Editing a minibinder against an acylphosphatase

The target was an acylphosphatase from Magnetococcales, a small enzyme of a family that hydrolyses acyl phosphates.

Target sequence: MTQDLLLHKRLVVVGRVQGVYYRVSTQQEAEKLGVRGWVKNRPDGAVEIEVHGSPSSVAALVAWCQHGPPGARVESVTSDDCPAVEYPDFQIIRP

Starting minibinder, 79 residues: GPLGEPPRSLEELEARMARIAAEAKSGDDAADDKFELMRRFFREHGTPENRARAKELFPKDMAVFMRLDAERKAAEAAQ

Predicted starting complex, target first:
């Protein structure tokens, strides 16, 4: 049971979160925490993130997302389960 | 990688930073590419001299890079 306990989450970060280096900062934090997945800018101004990792690593990344890099002003972070996918690293996705 | 080989000199870094800025489809994409290019360069060529010269050549980009690099180091020290 514990060896199967990985979390797989889709996050949406709303606020002043684009144009403030949010994507590169998220990638740096995810690499530190061993979290796999991706981050992208949405056309509506939100940042969307998919995170896969241990419960502690995912919780730490979600907590970091509440504040983001110094230039960000985060209004909300929502989190929903998503399908398990294995990624080799944490990527910035572009259109 | 998506940016090719890491720059081997500050002159090469400067030329490639300018090319990224000129060719990017969006300001956010330019920022991402410039940050990754600087990260690759300073991993292997992060001498005090190169950092000082880079601050003169790209003061705004270098300020962001140095802030994020300092945040990473502080996070590692707080483990």
């Amino acid at each position: 049971m514990t060896q199967d306990l990985l979390l797989h989450k889709r996050l949406v970060v709303v606020g002043r979160v684009q144009g403030v280096y949010y994507r590169v900062s998220t990638q740096q934090e995810a690499e530190k925490l061993g979290v796999r997945g991706w981050v992208k800018n949405r056309p509506d101004g939100a940042v969307e993130i998919e995170v896969h990792g241990s419960p502690s690593s995912v919780a730490a990344l979600v907590a970091w997302c509440q504040h983001g890099p110094p230039g960000a002003r985060v209004e909300s972070v929502t989190s929903d389960d998503c399908p398990a996918v294995e990624y080799p690293d944490f990527q910035i996705i572009r259109p | 990688g998506p940016l090719g080989e890491p720059p081997r000199s500050l002159e090469e870094l400067e030329a490639r930073m300018a090319r990224i800025a000129a060719e990017a489809k969006s300001g956010d994409d330019a920022a991402d590419d410039k940050f990754e290019l600087m990260r690759r360069f300073f991993r292997e060529h992060g001498t005090p001299e190169n950092r000082a010269r880079a601050k003169e050549l790209f003061p705004k980009d270098m300020a962001v890079f140095m802030r994020l690099d300092a945040e990473r180091k502080a996070a590692e020290a707080a483990q």

The site comprised a target helix spanning Y22 to K32, the preceding loop from Q18 to Y21, the strand residue N41, and the loop residues P69, P70, R94 and P95.

All structures and outcomes here came from a structure prediction model, and real binding may differ. Each mutant was made from, and compared with, the best design so far, called the template. The first template was the starting design, which the model could not place on the target with confidence.

The first mutant carried V64M in the binder's helix 4, where the valine had no reliable contacts to inspect. Predicted binding was essentially unchanged, and the edit was not kept. The binder's placement remained uncertain.

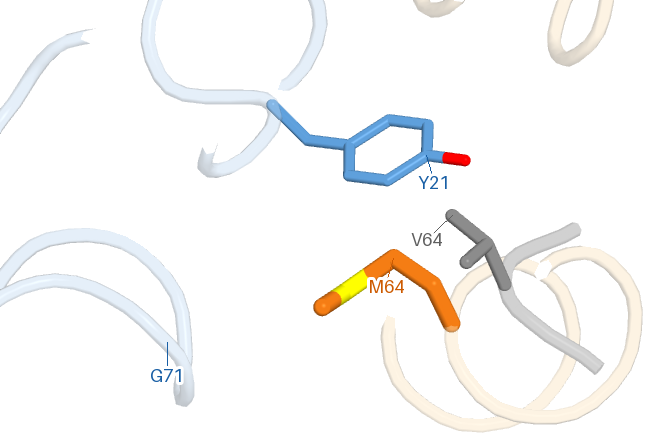
V64M near target Y21 and G71, with the old side chain gray, the new one orange and target residues blue. In every panel, a dashed line is a polar contact in that particular model; the text follows the consensus of the predictions, so the two can differ.

E71N replaced an acid in helix 4, also without assignable contacts, with a shorter, neutral amide. Predicted affinity decreased, so E71 stayed. Neither design docked convincingly, leaving no structural explanation.

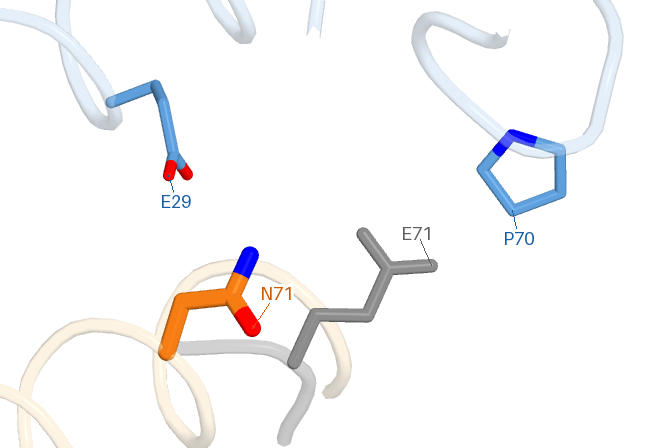
E71N, with target E29 and P70.

A75F put an aromatic ring further along helix 4, in place of an alanine with no established partner. The modelled interaction got stronger, and this mutant became the template. The binder now had a defined position, with F75 against target K32. The ring probably covered the hydrocarbon stretch of the lysine, which offers a nonpolar surface despite its charged tip.

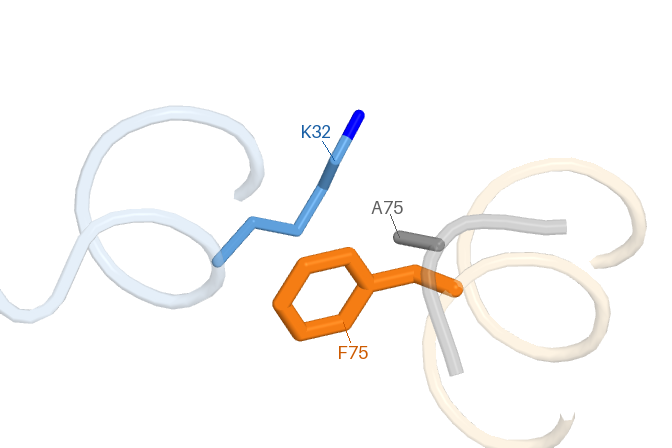
A75F beside target K32.

The next mutant combined D28Y with V64M. Binder D28, in a loop, had touched target Q18 and hydrogen-bonded to N41, to the G19 backbone and, through its own backbone, to R23. V64 had rested on target Y21. Predicted binding was improved, and both edits were carried forward. Y28 lay against target P95, while M64 reached both Y21 and P70. Elsewhere, binder D32 gained packing with target R23 and a hydrogen bond to the V24 backbone, binder F35 met Y21, and binder D29 lost its salt bridge and packing with R94. Broader nonpolar contact may have helped, but neither edit was isolated on this template.

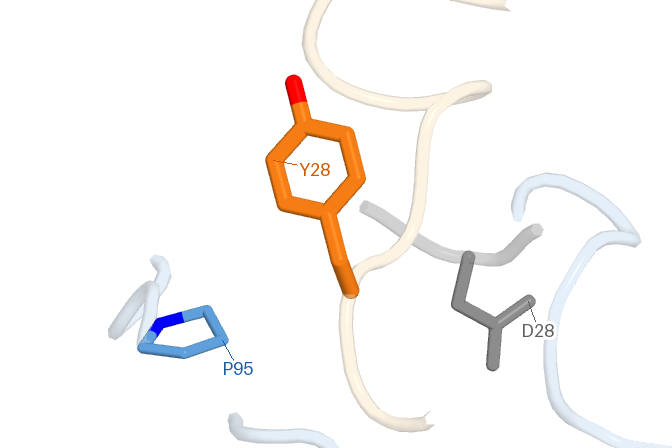
D28Y beside target P95.

M64I changed the methionine that spanned target Y21 and P70. This edit was predicted to weaken binding and was dropped. Isoleucine touched only Y21, as valine had, suggesting that these shorter, branched side chains could not stretch to the proline.

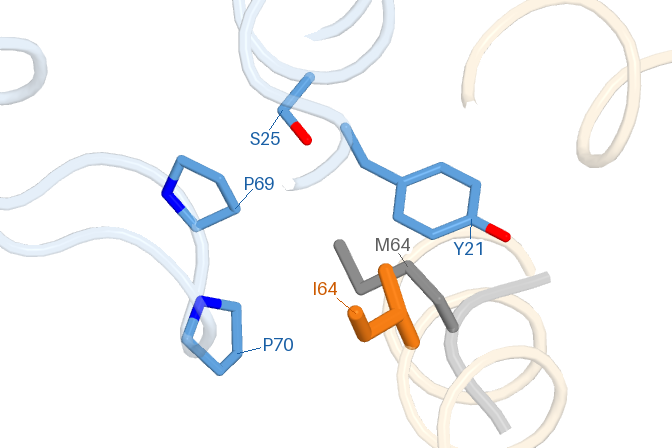
M64I among target Y21, S25, P69 and P70.

D32V altered an aspartate in the binder's helix 2 that lay against target R23 and I92, formed a salt bridge with R23 and hydrogen-bonded to the V24 backbone. Predicted affinity decreased sharply, and D32 was retained. The mutant could no longer be placed reliably, probably because valine could supply neither the charge nor the hydrogen bond.

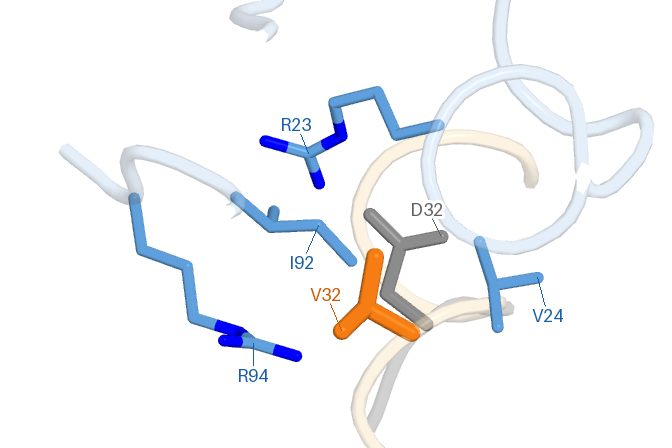
D32V, with target R23, V24, I92 and R94.

G27P replaced a binder loop glycine that had no lasting contact with the target. The modelled interaction got much weaker, so the template stood. Proline made no stable contact either, but binder D32 lost its hydrogen bond to target V24 and its contact with I92. New packing of D32 on V24, and of binder D29 on target P95, apparently did not compensate. Proline restricts the backbone and may have distorted the approach to helix 2.

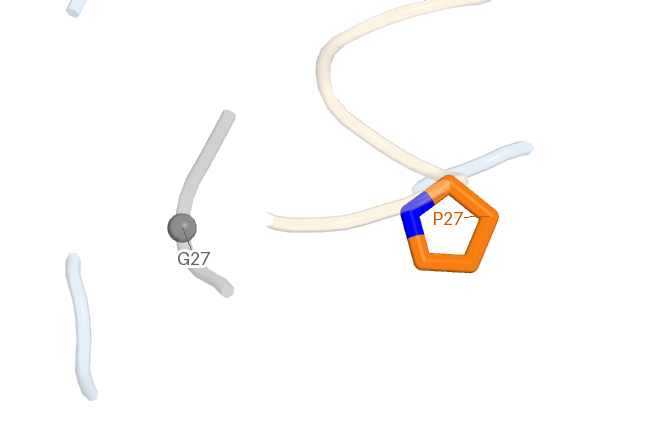
G27P, with no target residue close enough to be drawn.

In helix 2, M38L exchanged a methionine that only grazed target Y21. Predicted affinity increased, and L38 joined the template. The leucine had no persistent target contact. Binder D32 traded packing on target I92 for V24, and binder L68 lost contact with target S25. These shifts did not clearly explain the gain, though leucine may have suited the binder's own fold.

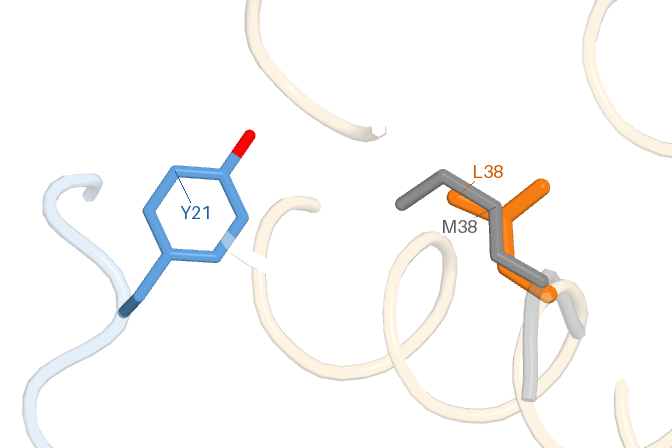
M38L near target Y21.

L68Y and R72V were made together in helix 4. L68 had leaned on target Q28 and hydrogen-bonded to it through the binder's backbone, while R72 had just brushed Q28. Predicted binding was greatly reduced, and neither edit was kept. The model found no dependable placement. Tyrosine may have been too bulky, or valine unfavorable for the helix, but the two effects could not be separated.

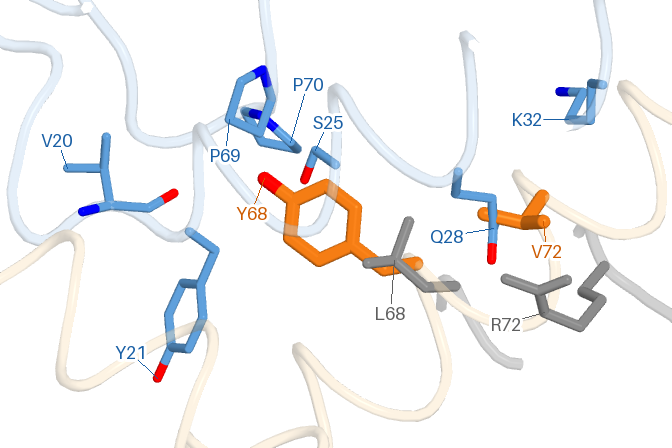
L68Y and R72V, with target residues including Y21, S25, Q28 and K32.

Another pair, D33M and F75R, changed the binder aspartate that formed a salt bridge with target R94 and the ring that covered target K32. Together they were expected to hurt binding badly, and both were discarded. The docking again became uncertain. Losing an ion pair and bringing a positive charge near a lysine were both plausible causes.

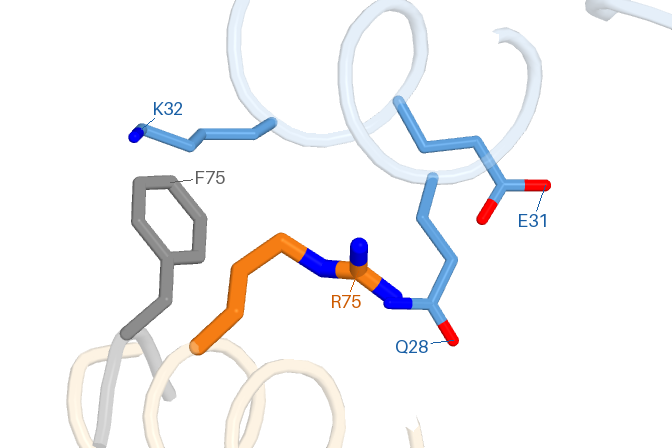
F75R, with target Q28, E31 and K32.

D61E and R67K each preserved a charge in helix 4. D61 had hydrogen-bonded to target Y21, and R67 had lain along target P70. Predicted affinity fell steeply, leaving the template as it was. Both new side chains only skimmed those partners, and binder A31 lost contact with target G19. Length and shape seemed to matter at one or both positions, beyond charge alone.

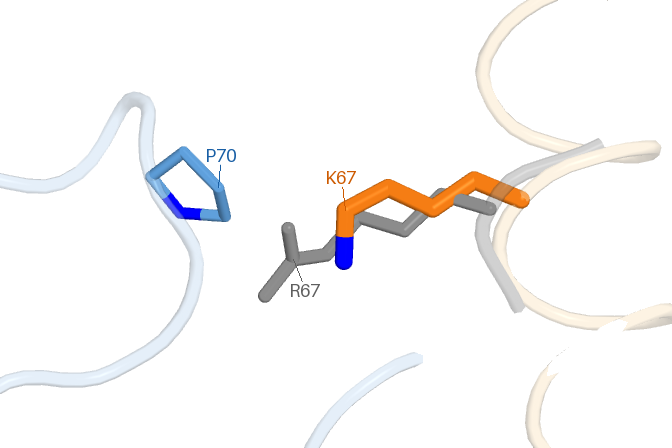
R67K beside target P70.

L3Y and D33F involved two binder neighbors of target R94: the loop residue L3 touched it faintly, and D33 held the salt bridge. The modelled interaction got weaker, and the pair was set aside. Y3 hydrogen-bonded to R94, and F33 packed against it. Binder D32 gained a salt bridge to R94 but lost its packing on R23 and V24, while binder A31 left G19 and L68 regained S25. The new contacts around R94 may have come at the expense of the fit at the target helix.

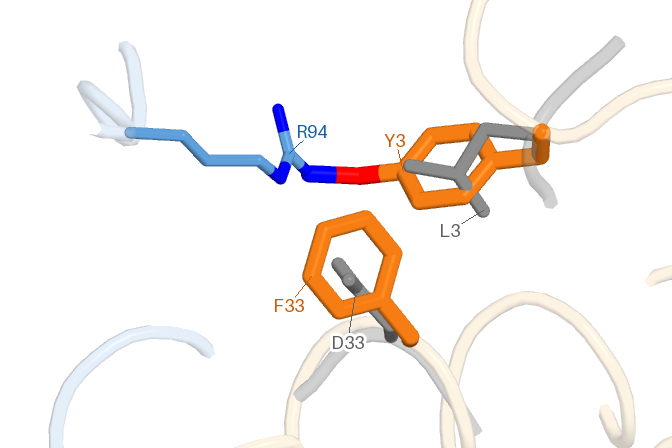
D33F and L3Y around target R94.

D32L revisited the aspartate that by now packed against target R23 and V24, hydrogen-bonded to both backbones and paired with the charge of R23. The edit was predicted to weaken binding severely and was rejected. As with valine, no trustworthy pose emerged. Leucine branches much as aspartate does, so the missing carboxylate was the likely cause. Such a group suits the first turn of a helix, where backbone NH groups lack partners.

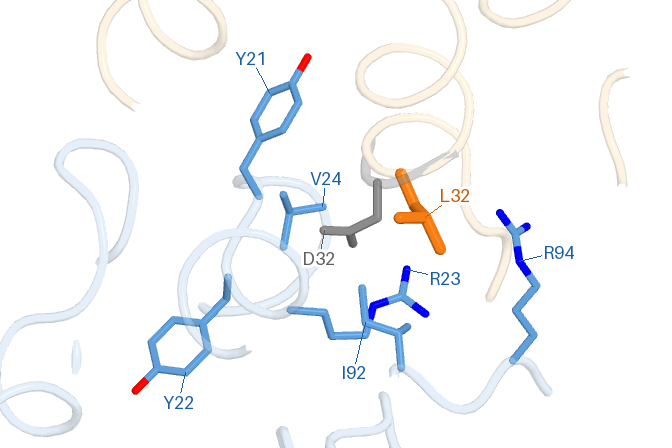
D32L, with target Y21, Y22, R23, V24, I92 and R94.

D33R reversed the charge of the binder residue paired with target R94. Predicted binding was much reduced, so D33 remained. The arginine found no steady partner, although binder L68 picked up target S25. This single edit pointed to the value of the salt bridge, with repulsion from R94 possibly adding to the cost.

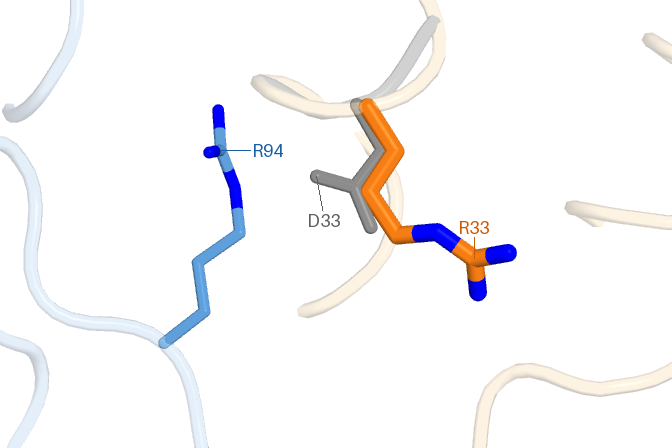
D33R near target R94.

R67T shortened the binder side chain lying along target P70. A large decrease in predicted affinity followed, and the template kept R67. Threonine made no consistent target contact. Together with the lysine tried earlier, this suggested that arginine's reach and flat end suited the proline ring.

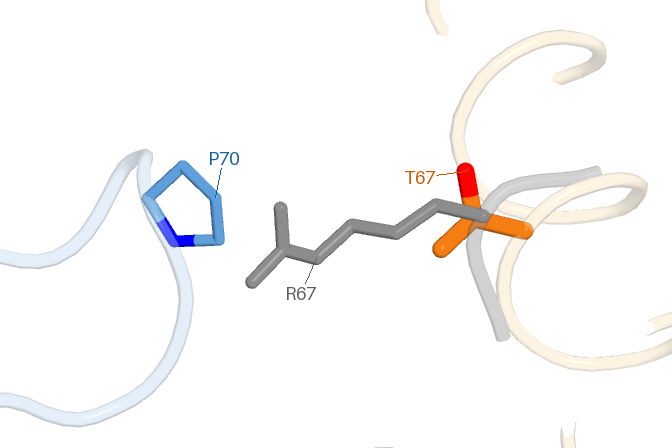
R67T near target P70.

L68M replaced the binder leucine that touched target Q28 and made a backbone hydrogen bond to it. The edit was predicted to strengthen binding, and the mutant became the template. M68 kept both interactions and also reached target V24 and S25. Its longer, flexible chain probably followed the helix surface more closely.

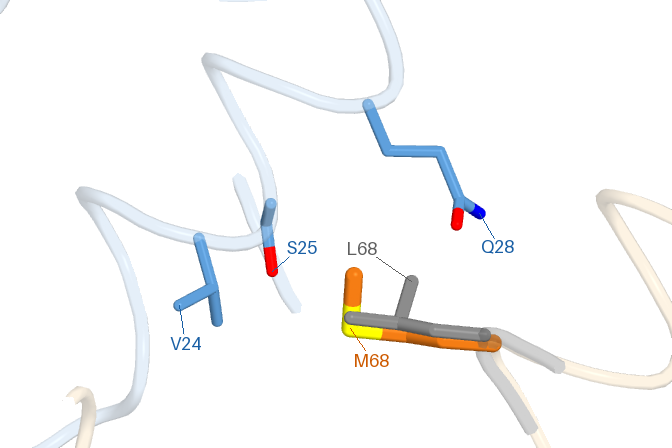
L68M, with target V24, S25 and Q28.

That mutant was the best design overall, carrying D28Y, M38L, M64 from V64M, L68M and A75F. Its predicted binding was far stronger than that of the start, and its interface was modelled with confidence.

Final sequence: GPLGEPPRSLEELEARMARIAAEAKSGYDAADDKFELLRRFFREHGTPENRARAKELFPKDMAMFMRMDAERKAFEAAQ

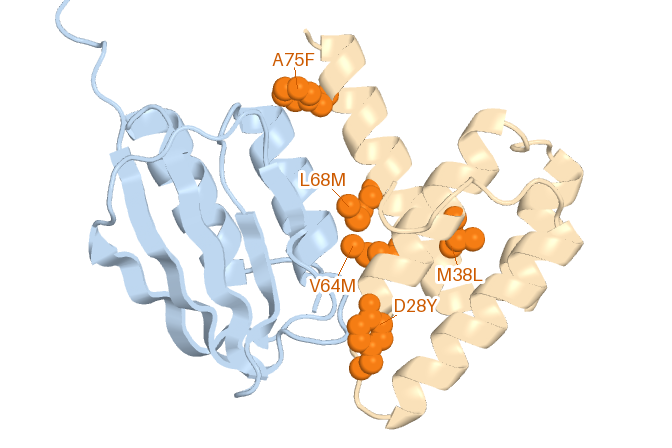
The final complex, with the target pale blue, the binder pale orange and the side chains that differ from the start as orange spheres.

The predictions favored short acids at the binder's polar contacts: D32 against target R23 and the start of the helix, and D33 opposite target R94. Binder D61 hydrogen-bonded to target Y21, though it was edited only in a pair. In the final model, binder D29 held the contacts with target Q18, G19, R23 and N41 once made by D28.

Around these, the predictions favored long or aromatic binder side chains: M64 across target Y21 and P70, R67 on P70, M68 along V24, S25 and Q28, and F75 on K32. Binder Y28 covered target P95, and the unedited A31 and F35 helped enclose target Y21, while leucine was preferred to methionine at binder position 38. The modelled results argued against nonpolar replacements for D32, a positive charge at 33, proline at 27, and shorter, branched side chains at 64 or 67.